Nanobody variants against a Nocardioides DUF559 protein

The target is a DUF559 domain-containing protein from Nocardioides, possibly a single domain of it.

Target sequence: MPPDPFESVLRHLALDVPGLRLVPQRVVIGTRQTVRPDLVDDDLRIVVEADSFEWHGGRADLRRDARRYNLLVVDGWIVLRFSWEDVMFDPDHVREVLTAAAQMRTHVGRCPSCAA

Starting nanobody, numbered sequentially along the chain: QVQLVESGGGLVQAGGSLRLACIASGRTSSINAMAWFRQAPGKEREFVAAIDWAGDGGYYGESVKGRFTISRDNAKNTVYLQMNRLKPEDTAVYFCAASVAPTVVVDPPGNYEFWGQGTQVTVSS

The predicted pose of the binder on its target:
Amino acid sequence: MPPDPFESVLRHLALDVPGLRLVPQRVVIGTRQTVRPDLVDDDLRIVVEADSFEWHGGRADLRRDARRYNLLVVDGWIVLRFSWEDVMFDPDHVREVLTAAAQMRTHVGRCPSCAA
Amino acid sequence: QVQLVESGGGLVQAGGSLRLACIASGRTSSINAMAWFRQAPGKEREFVAAIDWAGDGGYYGESVKGRFTISRDNAKNTVYLQMNRLKPEDTAVYFCAASVAPTVVVDPPGNYEFWGQGTQVTVSS
């Protein structure tokens, strides 16, 4: 299937983020459920969701999304959600958030006194 | 610790079928996912299929989807790979892999901590 333009733009923005390698449509097996996030970096354990256009989805959709995201979060994943509007019209914000998430994963365990 | 032993490889003509088995032993209750990977000479290891250890879903690489089926037998601690309509391109060493991690991305080999020694599958034209 051809890639989603929204997802394609997100992947392009991620190319400018050092250390981040987002791969589309990867399957993640968890202890209670299996999910297929839009974009996954397995090394950094970062998931990025393209929150395409549902601000007021039905109650079942909201409940399902919350359960899915919480599963990943409690297992130590960073879960990022971007709207179509931000991806298309505020890419600097998207890039800034992606960069911050990647930096959180590359700075874990640094010893400040060891560097001084 | 988890030990994995593959069996069922061999020589088969194109269009034929084989069934691989992977028997897990040791601390098998900690396994969250099992997978098959394959490696042809001079190529990188390729994801073939994965299965949720507790569930019933199978997940497949694009090159084998529709031809291969992964399954498990709980009583035997065994995962199977049924390979149908085999092609010469399927020739490779097939490795069984297992992960005990709470979340497992299925297709990178680095997500699996335990590996078998591999079984050769050769498909002649």

All structures and binding changes here are computed predictions, not experimental observations.

1. In the starting design, our initial reference, the binder's N32 in CDR1 only grazes target I29 and T31. Which way does N32→S move binding? Result: Downward; predicted binding deteriorates, and the reference stands. The variant has no reliable bound pose, which such faint original contacts do not explain.

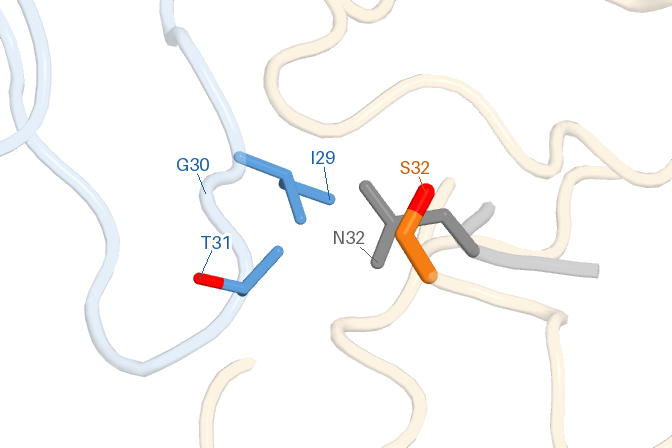
N32→S near target I29, G30 and T31, with the old side chain in gray, the new one in orange and target residues in blue. Only one of the repeated predictions is pictured each time, with dashes for its possible hydrogen bonds; a bond that most other predictions lack is treated as absent in the text.

2. The binder's V105 in CDR3 rests against target R26, D42 and W77. Is it true that V105→H would impair recognition? Result: True; predicted recognition is greatly impaired, and valine stays. The model cannot place the variant with confidence. A larger, polar ring probably fits poorly where compact valine meets tryptophan and the stems of two charged side chains.

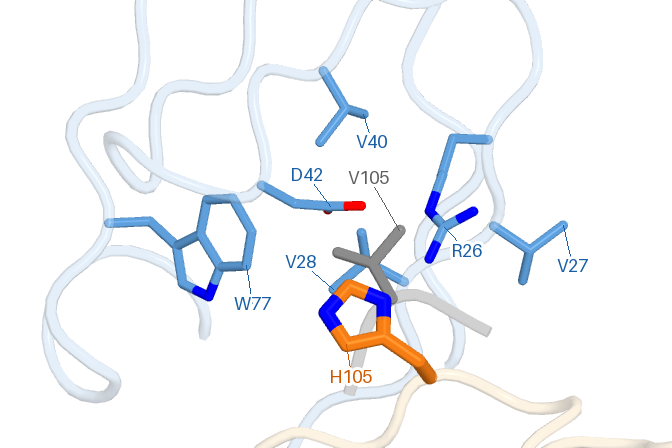
V105→H among target R26, V28, V40, D42 and W77.

3. Next to that valine, the binder's V106 pairs its backbone with target V27 and leans on V27 and I29. Is V105→A/V106→L better, worse or a tie? Result: Much worse in the prediction, so neither edit is kept. No dependable pose emerges. Alanine may leave a gap, and leucine may suit strand-like pairing less than valine, but their effects cannot be separated.

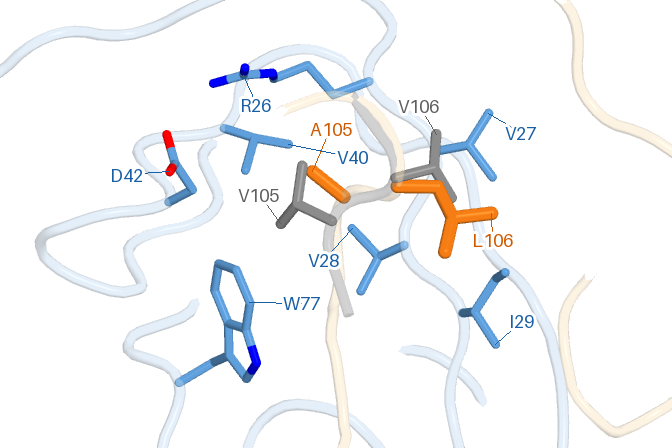
V105→A/V106→L laid onto the reference pose, near target R26, V27, I29, D42 and W77.

4. The binder's P108 in CDR3 lies against target R26. In which direction does P108→S shift binding? Result: Upward; predicted binding improves greatly, and this variant becomes the reference. S108 hydrogen-bonds to target D42. The likely benefit is a small hydrogen-bond donor facing a carboxylate, something proline cannot offer.

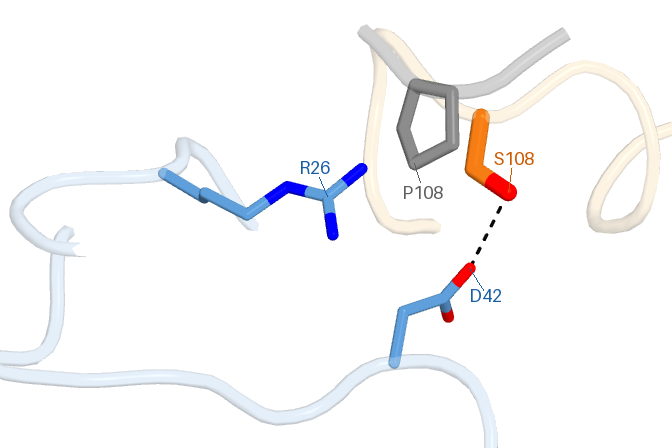
P108→S with target R26 and D42.

5. The binder's N32 now sits against target T31, while its G55 in CDR2 has no lasting contact. Would N32→R/G55→R impair recognition? Result: No; predicted recognition improves, and both edits enter the reference. Binder R32 rests on target I29 and T31, while R55 lies against Q33 and hydrogen-bonds to the backbone of G30, T31 and Q33. Arginine's reach and multiple donors plausibly suit this loop, though neither edit is tested alone. Elsewhere, binder N111 gains a hydrogen bond to target R45, and binder Y59 loses one to T34.

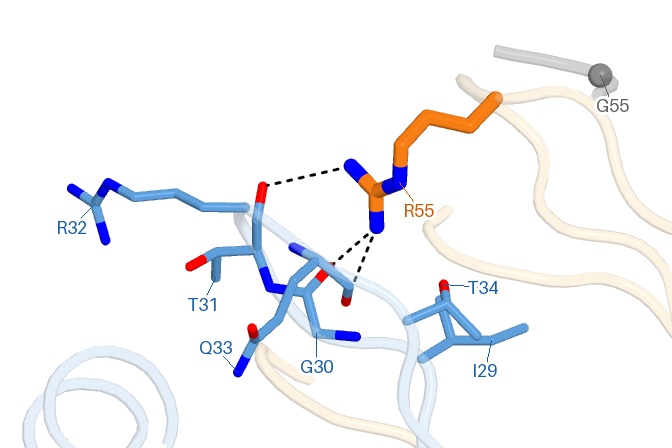
G55→R beside the target loop from I29 to T34.

6. In CDR3, the binder's P102 just brushes target I29, G30 and T31, and its N111 hydrogen-bonds to target R45. Does P102→K/N111→D count as better, worse or a tie? Result: Better, as predicted, and the pair joins the reference. K102 lies against target T31 and D75 and hydrogen-bonds to the V74 backbone. D111 forms a salt bridge with target R45, although it also approaches the like-charged D42. The new polar contacts seem to outweigh that repulsion, with the credit unresolved between the edits.

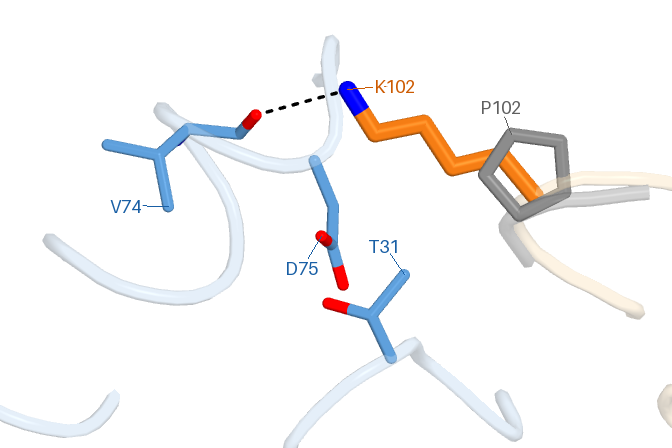
P102→K with target T31, V74 and D75.

7. In CDR2, the binder's G57 makes no persistent contact, and its Y59 covers target V27 and T34. Which way does binding go with G57→A/Y59→F? Result: Neither way; predicted binding is about the same, and the reference is retained. A57 finds no steady partner, and F59 keeps both contacts, suggesting that the hydroxyl is dispensable. Binder R55 trades its hydrogen bond to the target's Q33 backbone for one to T34.

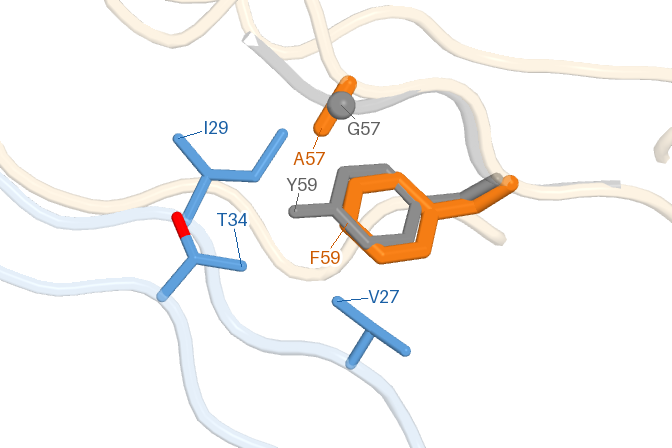
G57→A/Y59→F with target V27, I29 and T34.

8. The binder's R32 touches target I29 and T31. Its T103 in CDR3 nestles against target D75 and W77, hydrogen-bonds to W77 and shares a backbone hydrogen bond with R45. Would R32→W/T103→D impair recognition? Result: Yes, severely in the model, and both edits are dropped. The bound arrangement becomes uncertain. Aspartate beside target D75 could be repelled, though the bulky tryptophan may also contribute.

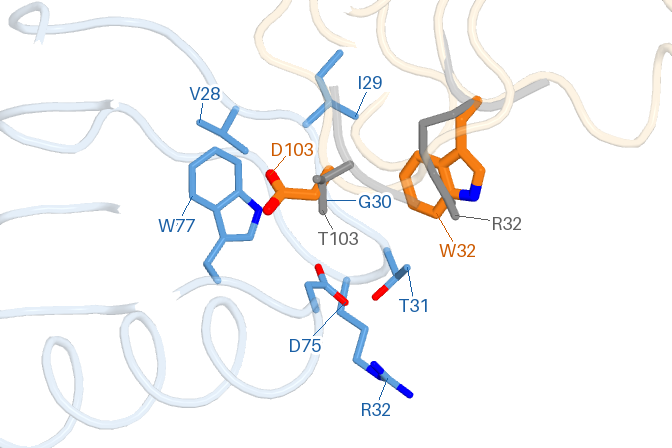
R32→W/T103→D laid onto the reference pose, near target I29, T31, D75 and W77.

9. The binder's D56 in CDR2 has no steady target partner, while its Y59 rests on target V27 and T34. Better, worse or tie for D56→G/Y59→F? Result: A predicted tie, leaving the reference unchanged. G56 also lacks a stable contact, and F59 adds target I29 to its neighbors. Either aromatic ring appears adequate for this largely nonpolar patch.

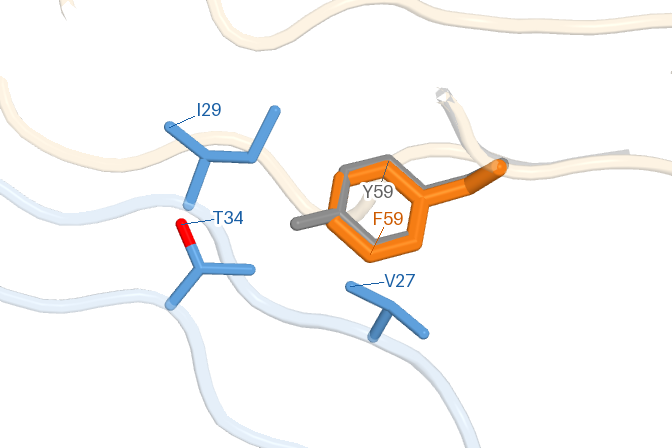
Y59→F with target V27, I29 and T34.

10. Neither the binder's G57 in CDR2 nor its G110 in CDR3 holds on to the target. What direction does binding take with G57→A/G110→N? Result: No clear change is predicted, and neither edit is adopted. A57 remains without a partner, and N110 only skims target D43. Binder R32 and T103 gain contacts while K102 loses some, so the shifts may cancel.

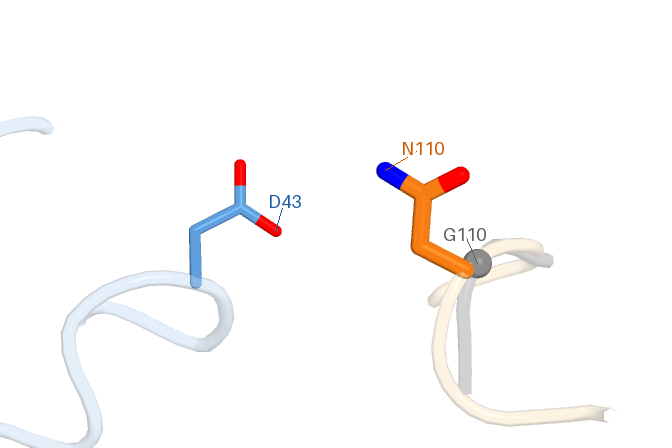
G110→N near target D43.

11. The binder's K102 touches target T31 and D75 and hydrogen-bonds to the V74 backbone, while its S108 contacts and hydrogen-bonds to target D42. Is it true that K102→Y/S108→T would impair recognition? Result: True; the predicted loss is large, and the reference stays. Y102 keeps the packing but loses the V74 bond and the positive charge near D75. T108 bonds to target R26 instead of D42, and binder T103 no longer rests on W77. Either edit could be responsible.

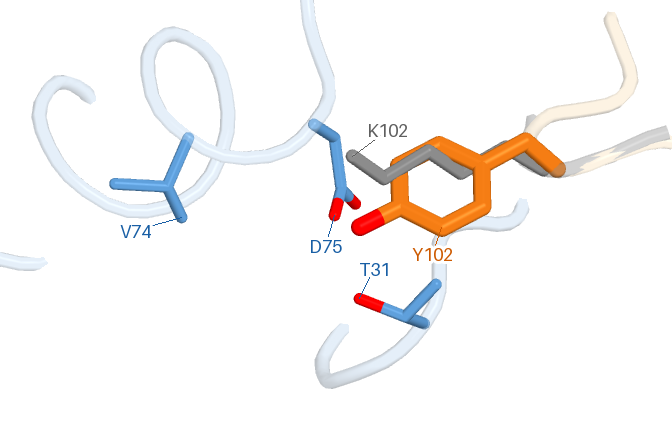
K102→Y with target T31, V74 and D75.

12. The binder's R32 leans on target I29 and T31, and its S108 is bonded to target D42. How should R32→P/S108→Y be tagged: better, worse or tie? Result: Far worse by prediction, so both are discarded. P32 scarcely reaches target I29. Y108 still lies against D42 but hydrogen-bonds to target D43 instead. Reduced CDR1 packing and the missing D42 bond are both plausible causes.

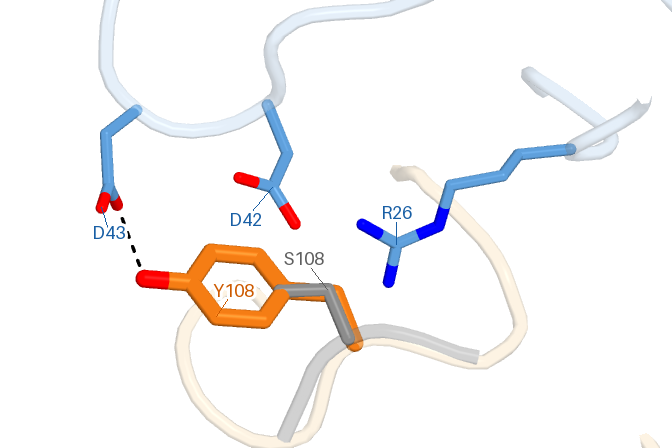
S108→Y with target R26, D42 and D43.

13. The binder's V105 still sits against target R26, D42 and W77. Which way does V105→Q move binding? Result: Sharply downward; predicted binding deteriorates and valine is retained. No trustworthy pose is found. As with histidine, a longer, polar side chain seems a poor substitute for a compact hydrophobic one.

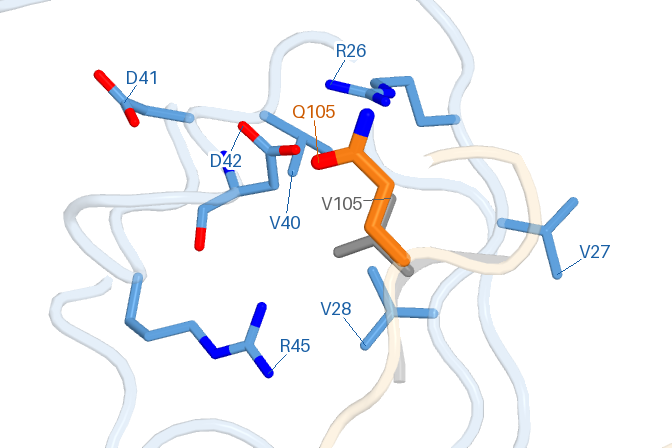
V105→Q laid onto the reference pose, among target R26, V28, V40, D42 and R45.

14. The binder's I51 in CDR2 makes slight contact with target I29, and its S108 hydrogen-bonds to target D42. Would I51→Y/S108→D impair recognition? Result: Yes; predicted recognition falls steeply, and the reference holds. Y51 has no consistent contact, while D108 puts a negative charge near target D42 and D43. Binder T103 also loses its bonds to R45 and W77. Repulsion is a likely cause, though an effect of I51→Y cannot be excluded.

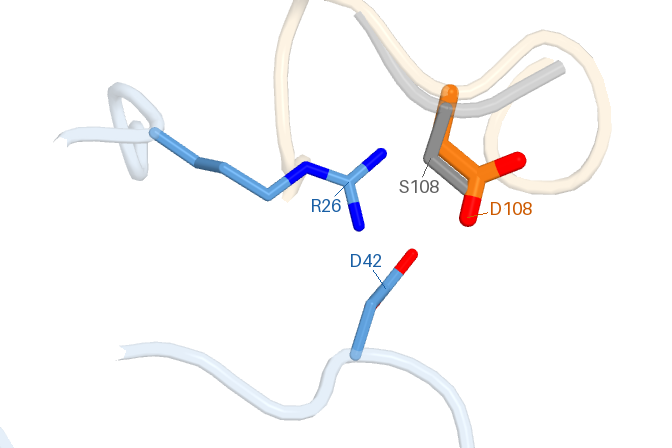
S108→D with target R26 and D42.

15. The binder's Y59 lies on target V27 and T34, and its V104 in CDR3 pairs backbone to backbone with target I29. Is Y59→R/V104→R better, worse or a tie? Result: Much worse in the model, and neither edit carries forward. The variant cannot be positioned reliably. Long, charged side chains may disturb the aromatic packing, the backbone pairing or both.

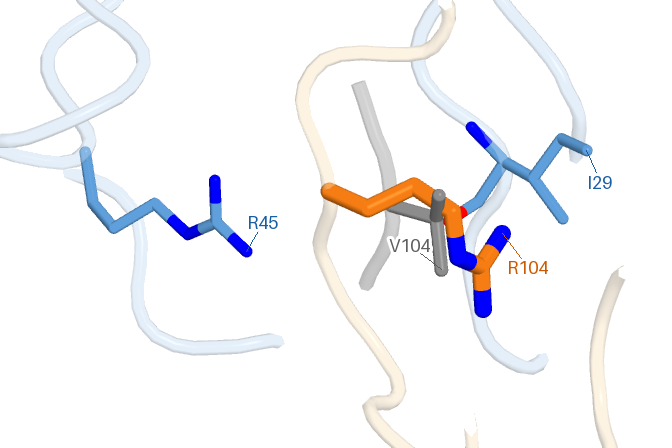
V104→R laid onto the reference pose, near target I29 and R45.

The best design overall is variant 6, carrying N32→R/G55→R/P102→K/P108→S/N111→D. It has a confidently modelled interface and is predicted to bind far better than the start.

Final sequence: QVQLVESGGGLVQAGGSLRLACIASGRTSSIRAMAWFRQAPGKEREFVAAIDWARDGGYYGESVKGRFTISRDNAKNTVYLQMNRLKPEDTAVYFCAASVAKTVVVDSPGDYEFWGQGTQVTVSS

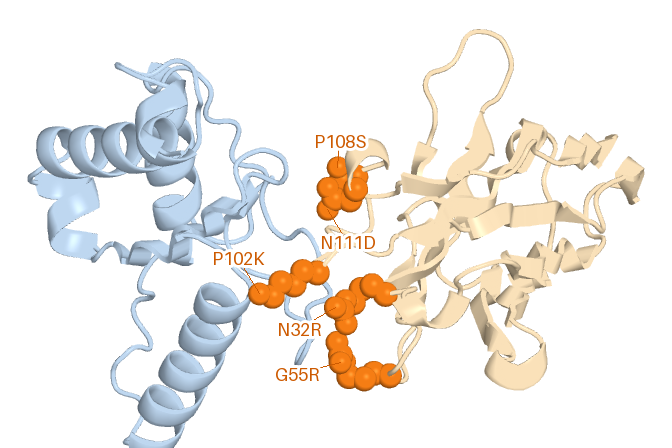
The whole final complex, with the target in pale blue, the binder in pale orange and side chains that differ from the start as orange spheres.

What does this target want from a binder? The predictions favor a CDR3 whose V104 and V106 pair with the backbone of target I29 and V27, with a compact hydrophobic V105 against R26, D42 and W77. Around that core they favor small polar side chains: T103 bonding to target W77 and, with the clearest single-edit support, S108 bonding to D42. Binder D107 and D111 supply salt bridges to target R26 and R45, and K102 reaches V74 and D75.

Outside CDR3, the predictions favor arginines at binder 32 and 55 along the target's I29 to Q33 loop, introduced only as a pair, and tyrosine or phenylalanine at 59. Binder 56, 57 and 110 appear to tolerate the modest edits tried.

They disfavor histidine or glutamine at binder 105 and serine in place of N32. On evidence from paired edits only, they also caution against changing the CDR3 valines, putting threonine or tyrosine at 108, and placing aspartate at 103 or 108, next to the target's own acidic residues.